# Antibody variants against the toxin CcdB

The starting design is an antibody Fv that sits mainly on loops of the bacterial toxin CcdB. All structures and binding effects described here are predicted by computation, not measured in a laboratory.

Target: MSRLNVFKNPDGAGYLLDVQADLLDHLNTRVVVPLLPLNDAPLPAKTLNPVFELEGESVAMVTQFLAAVPASLLRTPVTTLEARRGDITAALDLLFHGF

Starting design: VH: EVQLVESGGGLVQPGGSLRLSCAASGFILSDFNINWVRQAPGKGLEWVGEISRKVAGSTTHYAESVKGRFTISRDDSKNSLYLQMNSLKTEDTAVYYCARLRNLVFSGGEPDYPKSPWGQGTTVTVSS VL: DIVMTQTPLSLSVTPGQPASISCKSSQSLVRFFGKSSLNWVLQKPGQSPQRLIYEASTRDSGVPDRFSGSGSGTDFTLKISRVEAEDVGVYYCMQTYKGATFGQGTKLEIK

Computed backbone of the complex, before any changes:
């Protein structure tokens, strides 16, 4: 299990982005952020809701919808967003720190 | 007050063409997924197609019964949606509605909480 | 290609009595956060369709409490606890998981 791995939503549309630190990968839950198709997502805010291309589809990181899920829900990642770590960190910082 | 108003219906011969319009007021049309739905006389509702939000690329999808013959487009400057119907068949005779069918995922604060406006419909008759 | 099947197709109800309409989809309609992309639409005589219920169980603004939706995934139910004369019309279930698809409609009449 690795931070910034992306998993298909096991029951529905979109994806789950794992934002929990690797140091905490022994816990039975992971904190995730939904990646929603742009056609369904709230209108993306510039820094809070970065947009990514996944499997030919544009998705928004809806940071304000983060949640914990059972770690067993997160099986095979479809990709990683490590290359976009800065945008993800900025979104989380905005959510938690306001800047 | 959110409204959709269809126009452009009429009588046309099989094989002919017709363009329907849908004017929106009270909301920005390109912020939503918008649909055409039709209802043949005495029949149920049938989905015709959709155009996605501008932020989602304004992509279109169609029912198999109209694919290749019908084209949906949007003019953002007029806040209007169009249905171009070509190669019309008698089975295309119906009242045509534009409608906002699909909700956005709600993020809190003041909504676009779900309203689902339908227009009043415009009648298309395909007959010899 | 999502098929929506409604039963019954016609329903005749004494005023004040309950009514129940069933809708089944050919695949799961669960899309986001455990919510099903299933809607109930009413078309009153001579009027445009209007949505009553979205996300299987959430009433639209202004829809009376006597209307309730339930179900998830593939099996859904609309209930009217006490039918009134103004409830006459054709009820459609409609999926908005991918595109949209309507059930056949259920015509509700007062006897």
């Amino acid at each position: 299990m690795s931070r910034l791995n992306v998993f298909k939503n096991p029951d529905g549309a979109g994806y789950l982005l794992d934002v929990q630190a690797d140091l905490l990968d022994h816990l039975n839950t992971r904190v995730v952020v939904p990646l929603l198709p742009l056609n369904d997502a709230p209108l993306p805010a510039k820094t809070l809701n970065p947009v990514f291309e996944l499997e030919g589809e544009s998705v928004a990181m809806v940071t304000q919808f983060l949640a914990a899920v059972p770690a067993s829900l997160l099986r095979t990642p479809v990709t990683t967003l490590e290359a976009r770590r800065g945008d993800i960190t900025a979104a989380l910082d905005l959510l938690f720190h306001g800047f | 007050e959110v409204q959709l108003v269809e126009s452009g219906g009429g009588l046309v011969q099989p094989g002919g063409s017709l363009r329907l319009s849908c004017a929106a007021s009270g909301f920005i049309l390109s912020d939503f997924n918008i649909n055409w739905v039709r209802q043949a006389p005495g029949k149920g509702l049938e989905w015709v197609g959709e155009i996605s939000r501008k932020v989602a690329g304004s992509t279109t999808h169609y029912a198999e019964s109209v694919k290749g013959r019908f084209t949906i487009s949007r003019d953002d400057s007029k806040n209007s949606l169009y249905l171009q119907m070509n190669s019309l068949k008698t089975e295309d005779t119906a009242v045509y509605y534009c409608a906002r069918l699909r909700n956005l995922v709600f993020s809190g604060g003041e909504p676009d909480y779900p309203k689902s406006p339908w227009g009043q419909g415009t009648t298309v008759t395909v007959s010899s | 290609d999502i098929v929506m099947t409604q039963t019954p197709l016609s329903l005749s109800v004494t005023p004040g009595q309950p009514a129940s309409i069933s809708c089944k989809s050919s695949q799961s309609l669960v899309r986001f956060f455990g919510k099903s992309s299933l809607n109930w639409v009413l078309q009153k005589p001579g009027q445009s369709p209007q949505r009553l219920i979205y996300e299987a169980s959430t009433r639209d603004s202004g829809v009376p409490d006597r209307f309730s939706g339930s179900g998830s995934g593939t099996d859904f139910t609309l209930k009217i606890s006490r039918v009134e004369a103004e409830d006459v019309g054709v009820y459609y279930c409609m999926q908005t998981y991918k595109g949209a698809t309507f059930g056949q409609g259920t015509k509700l009449e007062i006897k």

Numbering is sequential along each chain. Antibody residues are marked heavy or light, and unmarked residues belong to the target.

Heavy R53 and heavy A56, in CDR-H2, lie against the L38–A41 loop. CDR-H3 reaches L36, D40, P42 and F65, while CDR-L1 covers D11, A13, P34 and nearby residues. Heavy R102 and light R31 form salt bridges with D40. Each design below is made from the best design so far and compared with it.

1. What does heavy S107->T + light R31->A + light F33->P do to the interaction with the target?

Result: It is predicted to loosen the interaction greatly. No reliable pose emerges. Losing the light R31 salt bridge, or the light F33 ring against P34 and F65, may be responsible.

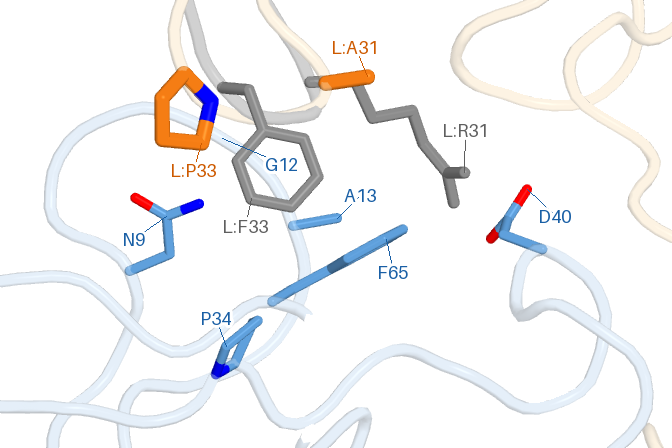
Light R31->A + light F33->P, overlaid on the earlier pose near A13, P34, D40 and F65, with old side chains gray, new ones orange and target residues blue. These views use one predicted model apiece and draw its polar contacts as dashes; the text follows the consensus of the predictions, so the two can differ.

2. How does heavy L104->P + heavy V105->P + heavy F106->G affect binding?

Result: It enhances predicted binding and is carried forward. The contacts do not explain the gain: heavy P104 only grazes D40, and heavy P105 gives up L36 and the backbone hydrogen bond to D40. The prolines may stiffen CDR-H3 usefully.

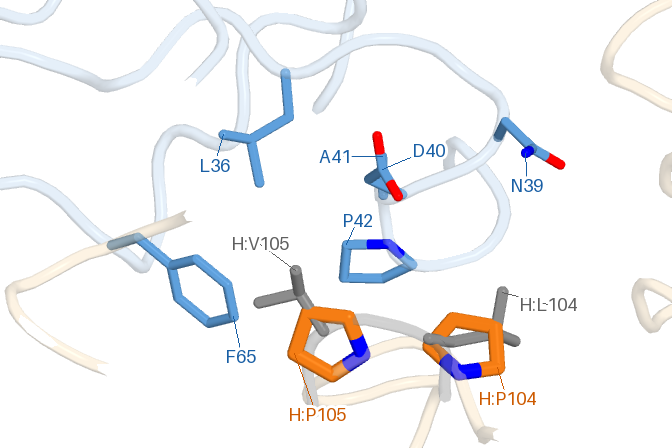
Heavy L104->P + heavy V105->P near L36, D40, A41 and F65.

3. Would you expect heavy R53->N + light F32->L to destabilise the complex?

Result: Yes, severe destabilisation is predicted, and the pose becomes uncertain. Asparagine is probably too short for arginine's hydrogen bonds to the L38 and A41 backbone, and leucine offers A13 and L36 less surface.

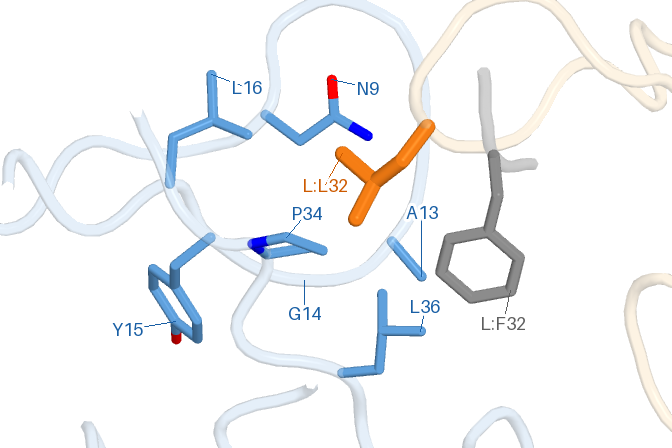
Light F32->L near A13, P34 and L36.

4. What does heavy D31->T + light F33->Y do to the interaction?

Result: The modelled interaction is far looser, with no dependable pose. Heavy D31, in CDR-H1, only brushes L43, so the likelier cause is a new hydroxyl beside nonpolar P34 and F65.

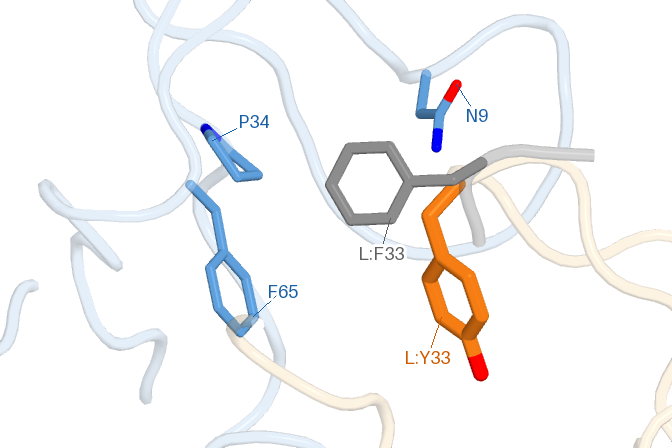
Light F33->Y, overlaid on the earlier pose near N9, P34 and F65.

5. How does heavy D31->F + light V30->Q affect binding?

Result: It impairs predicted binding. Heavy F31 gains packing against L43, but light Q30 loses valine's close fit with D11, which may outweigh that gain.

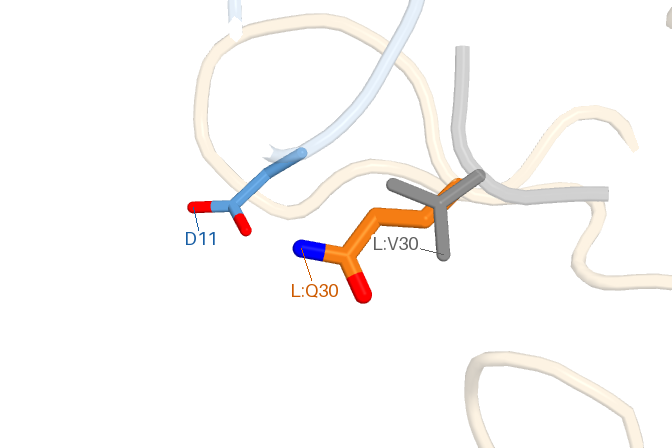
Light V30->Q beside D11.

6. Would you expect heavy R53->H + heavy A56->T + light R31->I to destabilise the complex?

Result: Yes, the computed complex is much less stable and has no clear arrangement. Isoleucine cannot keep the D40 salt bridge, histidine lacks arginine's reach, and threonine may crowd L38 and N39.

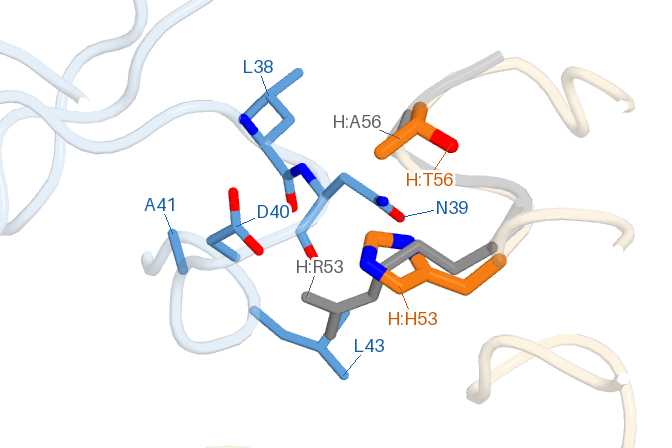
Heavy R53->H + heavy A56->T, overlaid on the earlier pose near L38, N39 and A41.

7. What does heavy D31->E + heavy R53->H do to the interaction?

Result: It is expected to loosen it sharply, and the antibody cannot be placed reliably. Glutamate preserves the charge at the interface's edge, so suspicion falls on losing the hydrogen bonds from heavy R53 to the target backbone.

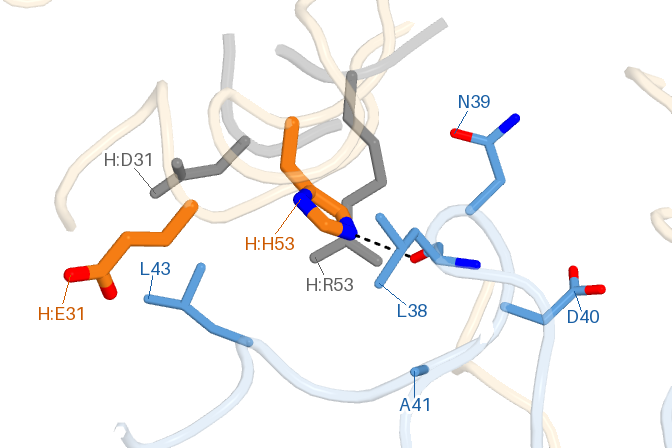
Heavy D31->E + heavy R53->H near L38, N39, A41 and L43.

8. How does heavy S52->G + heavy A56->R + light R31->L affect binding?

Result: It badly impairs predicted binding, leaving the pose unresolved. Leucine removes a positive partner for D40, and arginine may not fit where alanine meets L38 and N39. Heavy S52 has only a faint N39 contact to lose.

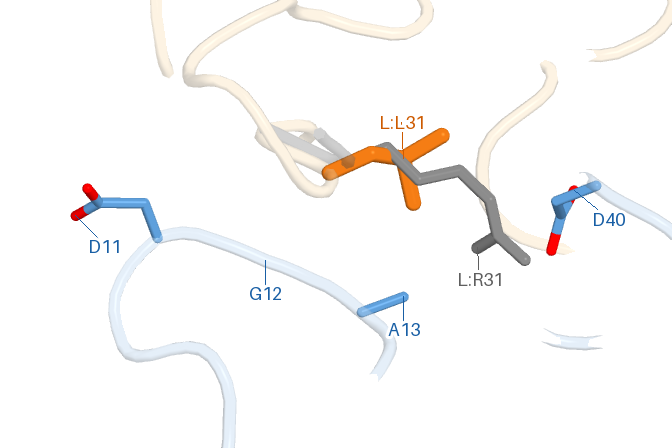
Light R31->L, overlaid on the earlier pose near A13 and D40.

9. Would you expect heavy P105->V + light R31->K to destabilise the complex?

Result: No, the complex is predicted to be stabilised, and both mutations are kept. Valine has the backbone NH that proline lacks, and it restores the D40 hydrogen bond and L36 packing. Light K31 retains the salt bridge, rests on A13 and forms a backbone hydrogen bond with it, although light V30 eases away from D11.

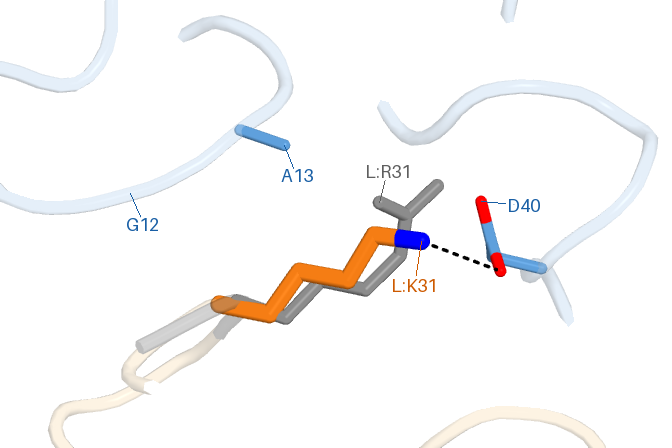
Light R31->K near G12, A13 and D40.

10. What does heavy N33->H + light V30->Y do to the interaction?

Result: It loosens the modelled interaction greatly. Heavy H33, in CDR-H1, still hydrogen-bonds to N39 but loses asparagine's bond to that residue's backbone, a plausible cost. Light Y30, like valine, merely skims D11 and G12.

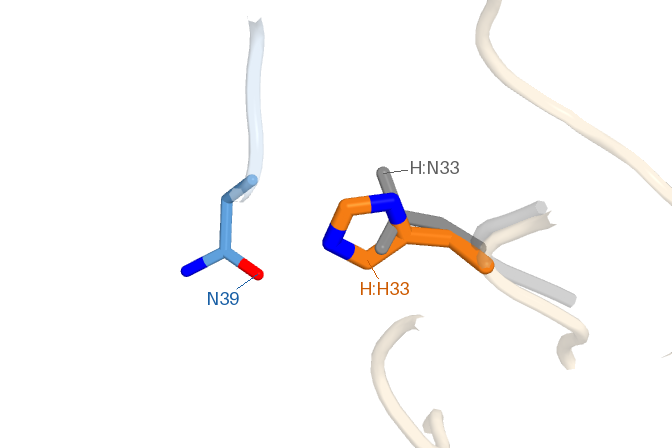
Heavy N33->H beside N39.

11. How does heavy D31->L + heavy R53->K + heavy A56->T affect binding?

Result: Predicted binding is much weaker, without a trustworthy pose. Lysine keeps the charge but lacks arginine's branched hydrogen-bonding group for L38 and A41. The other mutations, beside L43 and N39, may also contribute.

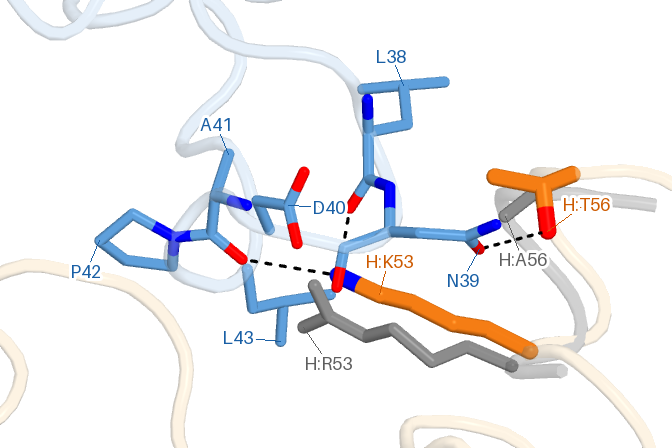
Heavy R53->K + heavy A56->T near L38, N39 and A41.

12. Would you expect heavy D31->F + heavy Y113->F to destabilise the complex?

Result: Yes, destabilisation is predicted. Heavy position 31 lies against L43 either way, and heavy position 113 makes no lasting target contact, so the contacts leave this unexplained.

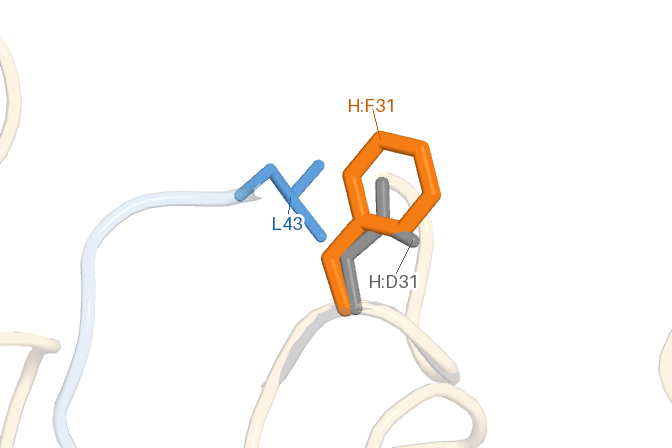
Heavy D31->F beside L43.

13. What does heavy G106->P + light F32->Y do to the interaction?

Result: It is predicted to tighten the interaction greatly, and this becomes the best design so far. Light Y32 keeps the ring's contacts with A13, L36, P37 and D40 and adds a hydrogen bond to D40. Heavy P106 hardly meets the target but may steady its loop, where heavy S107 gains packing on P42 and heavy V105 loses packing on D40. Neither mutation can be credited alone.

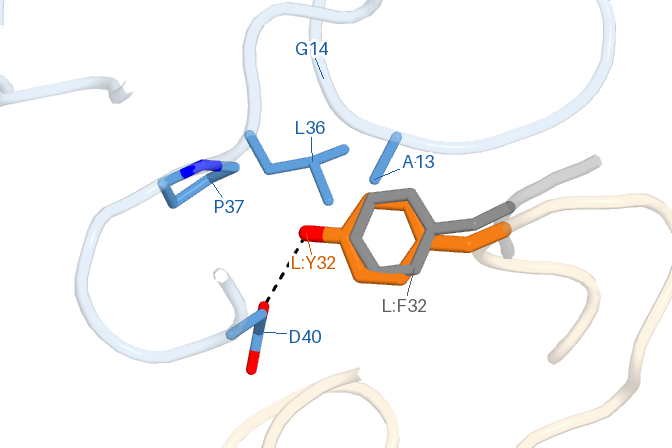
Light F32->Y near A13, L36, P37 and D40.

14. How does light K31->Y + light Y32->W affect binding?

Result: It strongly impairs computed binding. Light Y31 loses the D40 salt bridge and A13 packing. The bulkier light W32 lies against P34 and L36 without bonding to D40, so both positions let go of that aspartate.

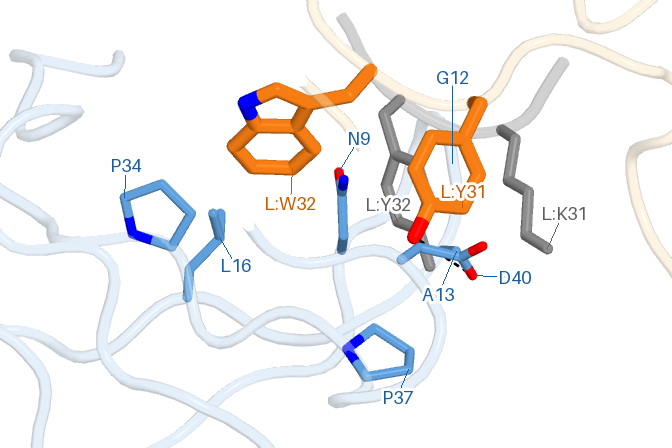
Light K31->Y + light Y32->W near A13, P34, P37 and D40.

15. Would you expect heavy P106->G + heavy S107->D to destabilise the complex?

Result: Yes, the modelled complex is less stable. Heavy D107 keeps serine's hydrogen bond to Q64 but loses the packing against P42, and glycine may make the loop too flexible.

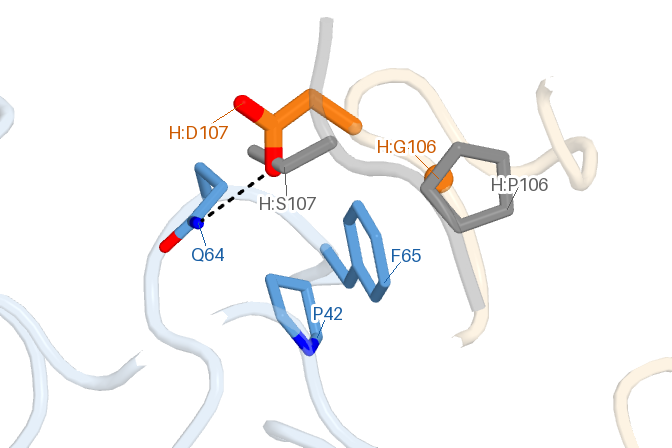
Heavy P106->G + heavy S107->D near P42, Q64 and F65.

16. What does heavy A56->V + heavy V105->P + light Y32->F do to the interaction?

Result: The predicted interaction is much looser. Heavy V56 still meets L38 and N39, but heavy P105 loses L36 and light F32 loses P37. These last two also forfeit their hydrogen bonds to D40, probably a large part of the cost.

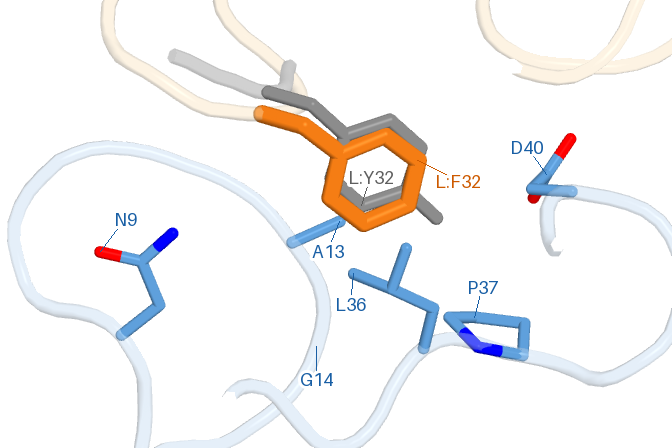
Light Y32->F near A13, L36, P37 and D40.

17. How does heavy S107->W + light K31->Y affect binding?

Result: It is expected to impair binding severely. Heavy W107 stays on P42 but drops the Q64 hydrogen bond. Light Y31 loses the A13 backbone bond and trades the D40 salt bridge for packing and a neutral hydrogen bond, perhaps a poor exchange.

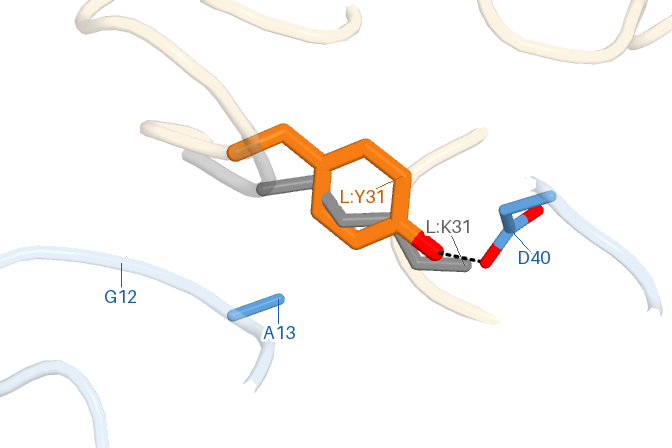
Light K31->Y near G12, A13 and D40.

18. Would you expect light K31->G + light Y32->F to destabilise the complex?

Result: Yes, predicted stability falls. Both positions release D40, and heavy V105 leaves L36. Light F32 shifts toward N9, G14, L16 and P34, and heavy R53 gains a backbone hydrogen bond to N39, which may partly compensate.

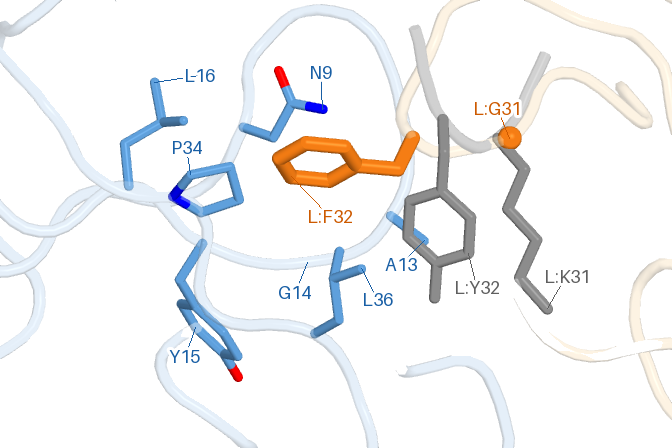
Light K31->G + light Y32->F near N9, A13, L16, P34 and L36.

The best overall is design 13, with a confidently modelled interface and far better predicted binding than the start. It differs from the start by heavy L104->P + heavy F106->P + light R31->K + light F32->Y.

Final design: VH: EVQLVESGGGLVQPGGSLRLSCAASGFILSDFNINWVRQAPGKGLEWVGEISRKVAGSTTHYAESVKGRFTISRDDSKNSLYLQMNSLKTEDTAVYYCARLRNPVPSGGEPDYPKSPWGQGTTVTVSS VL: DIVMTQTPLSLSVTPGQPASISCKSSQSLVKYFGKSSLNWVLQKPGQSPQRLIYEASTRDSGVPDRFSGSGSGTDFTLKISRVEAEDVGVYYCMQTYKGATFGQGTKLEIK

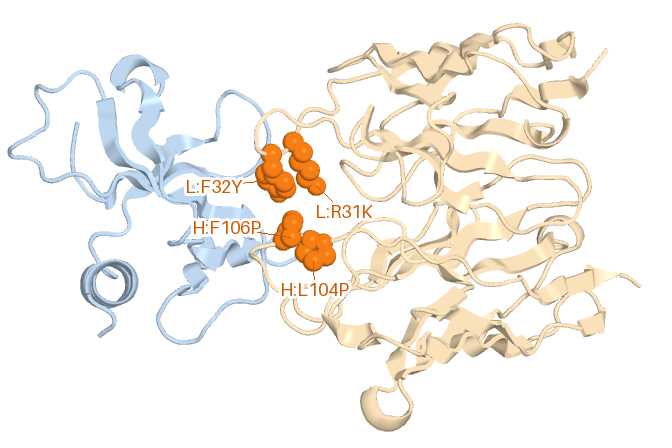
The final complex, target pale blue and antibody pale orange, with side chains that differ from the start as orange spheres.

The predictions favour a binder that surrounds D40, with positive charges from heavy R102 and light K31, a hydroxyl-bearing ring at light Y32, and a backbone hydrogen bond from heavy V105. They also favour heavy R53 and heavy N33 for bonding to the L38–A41 backbone, small heavy A56 alongside, nonpolar light F33 against P34 and F65, and small, polar heavy S107 at P42 and Q64. Proline appears to suit heavy positions 104 and 106 better than heavy position 105.

The predictions disfavour replacing heavy R53, even with lysine, removing the charge at light position 31, and giving up hydrogen bonds for bulk. Because every design changes several residues, each single-position preference remains an inference.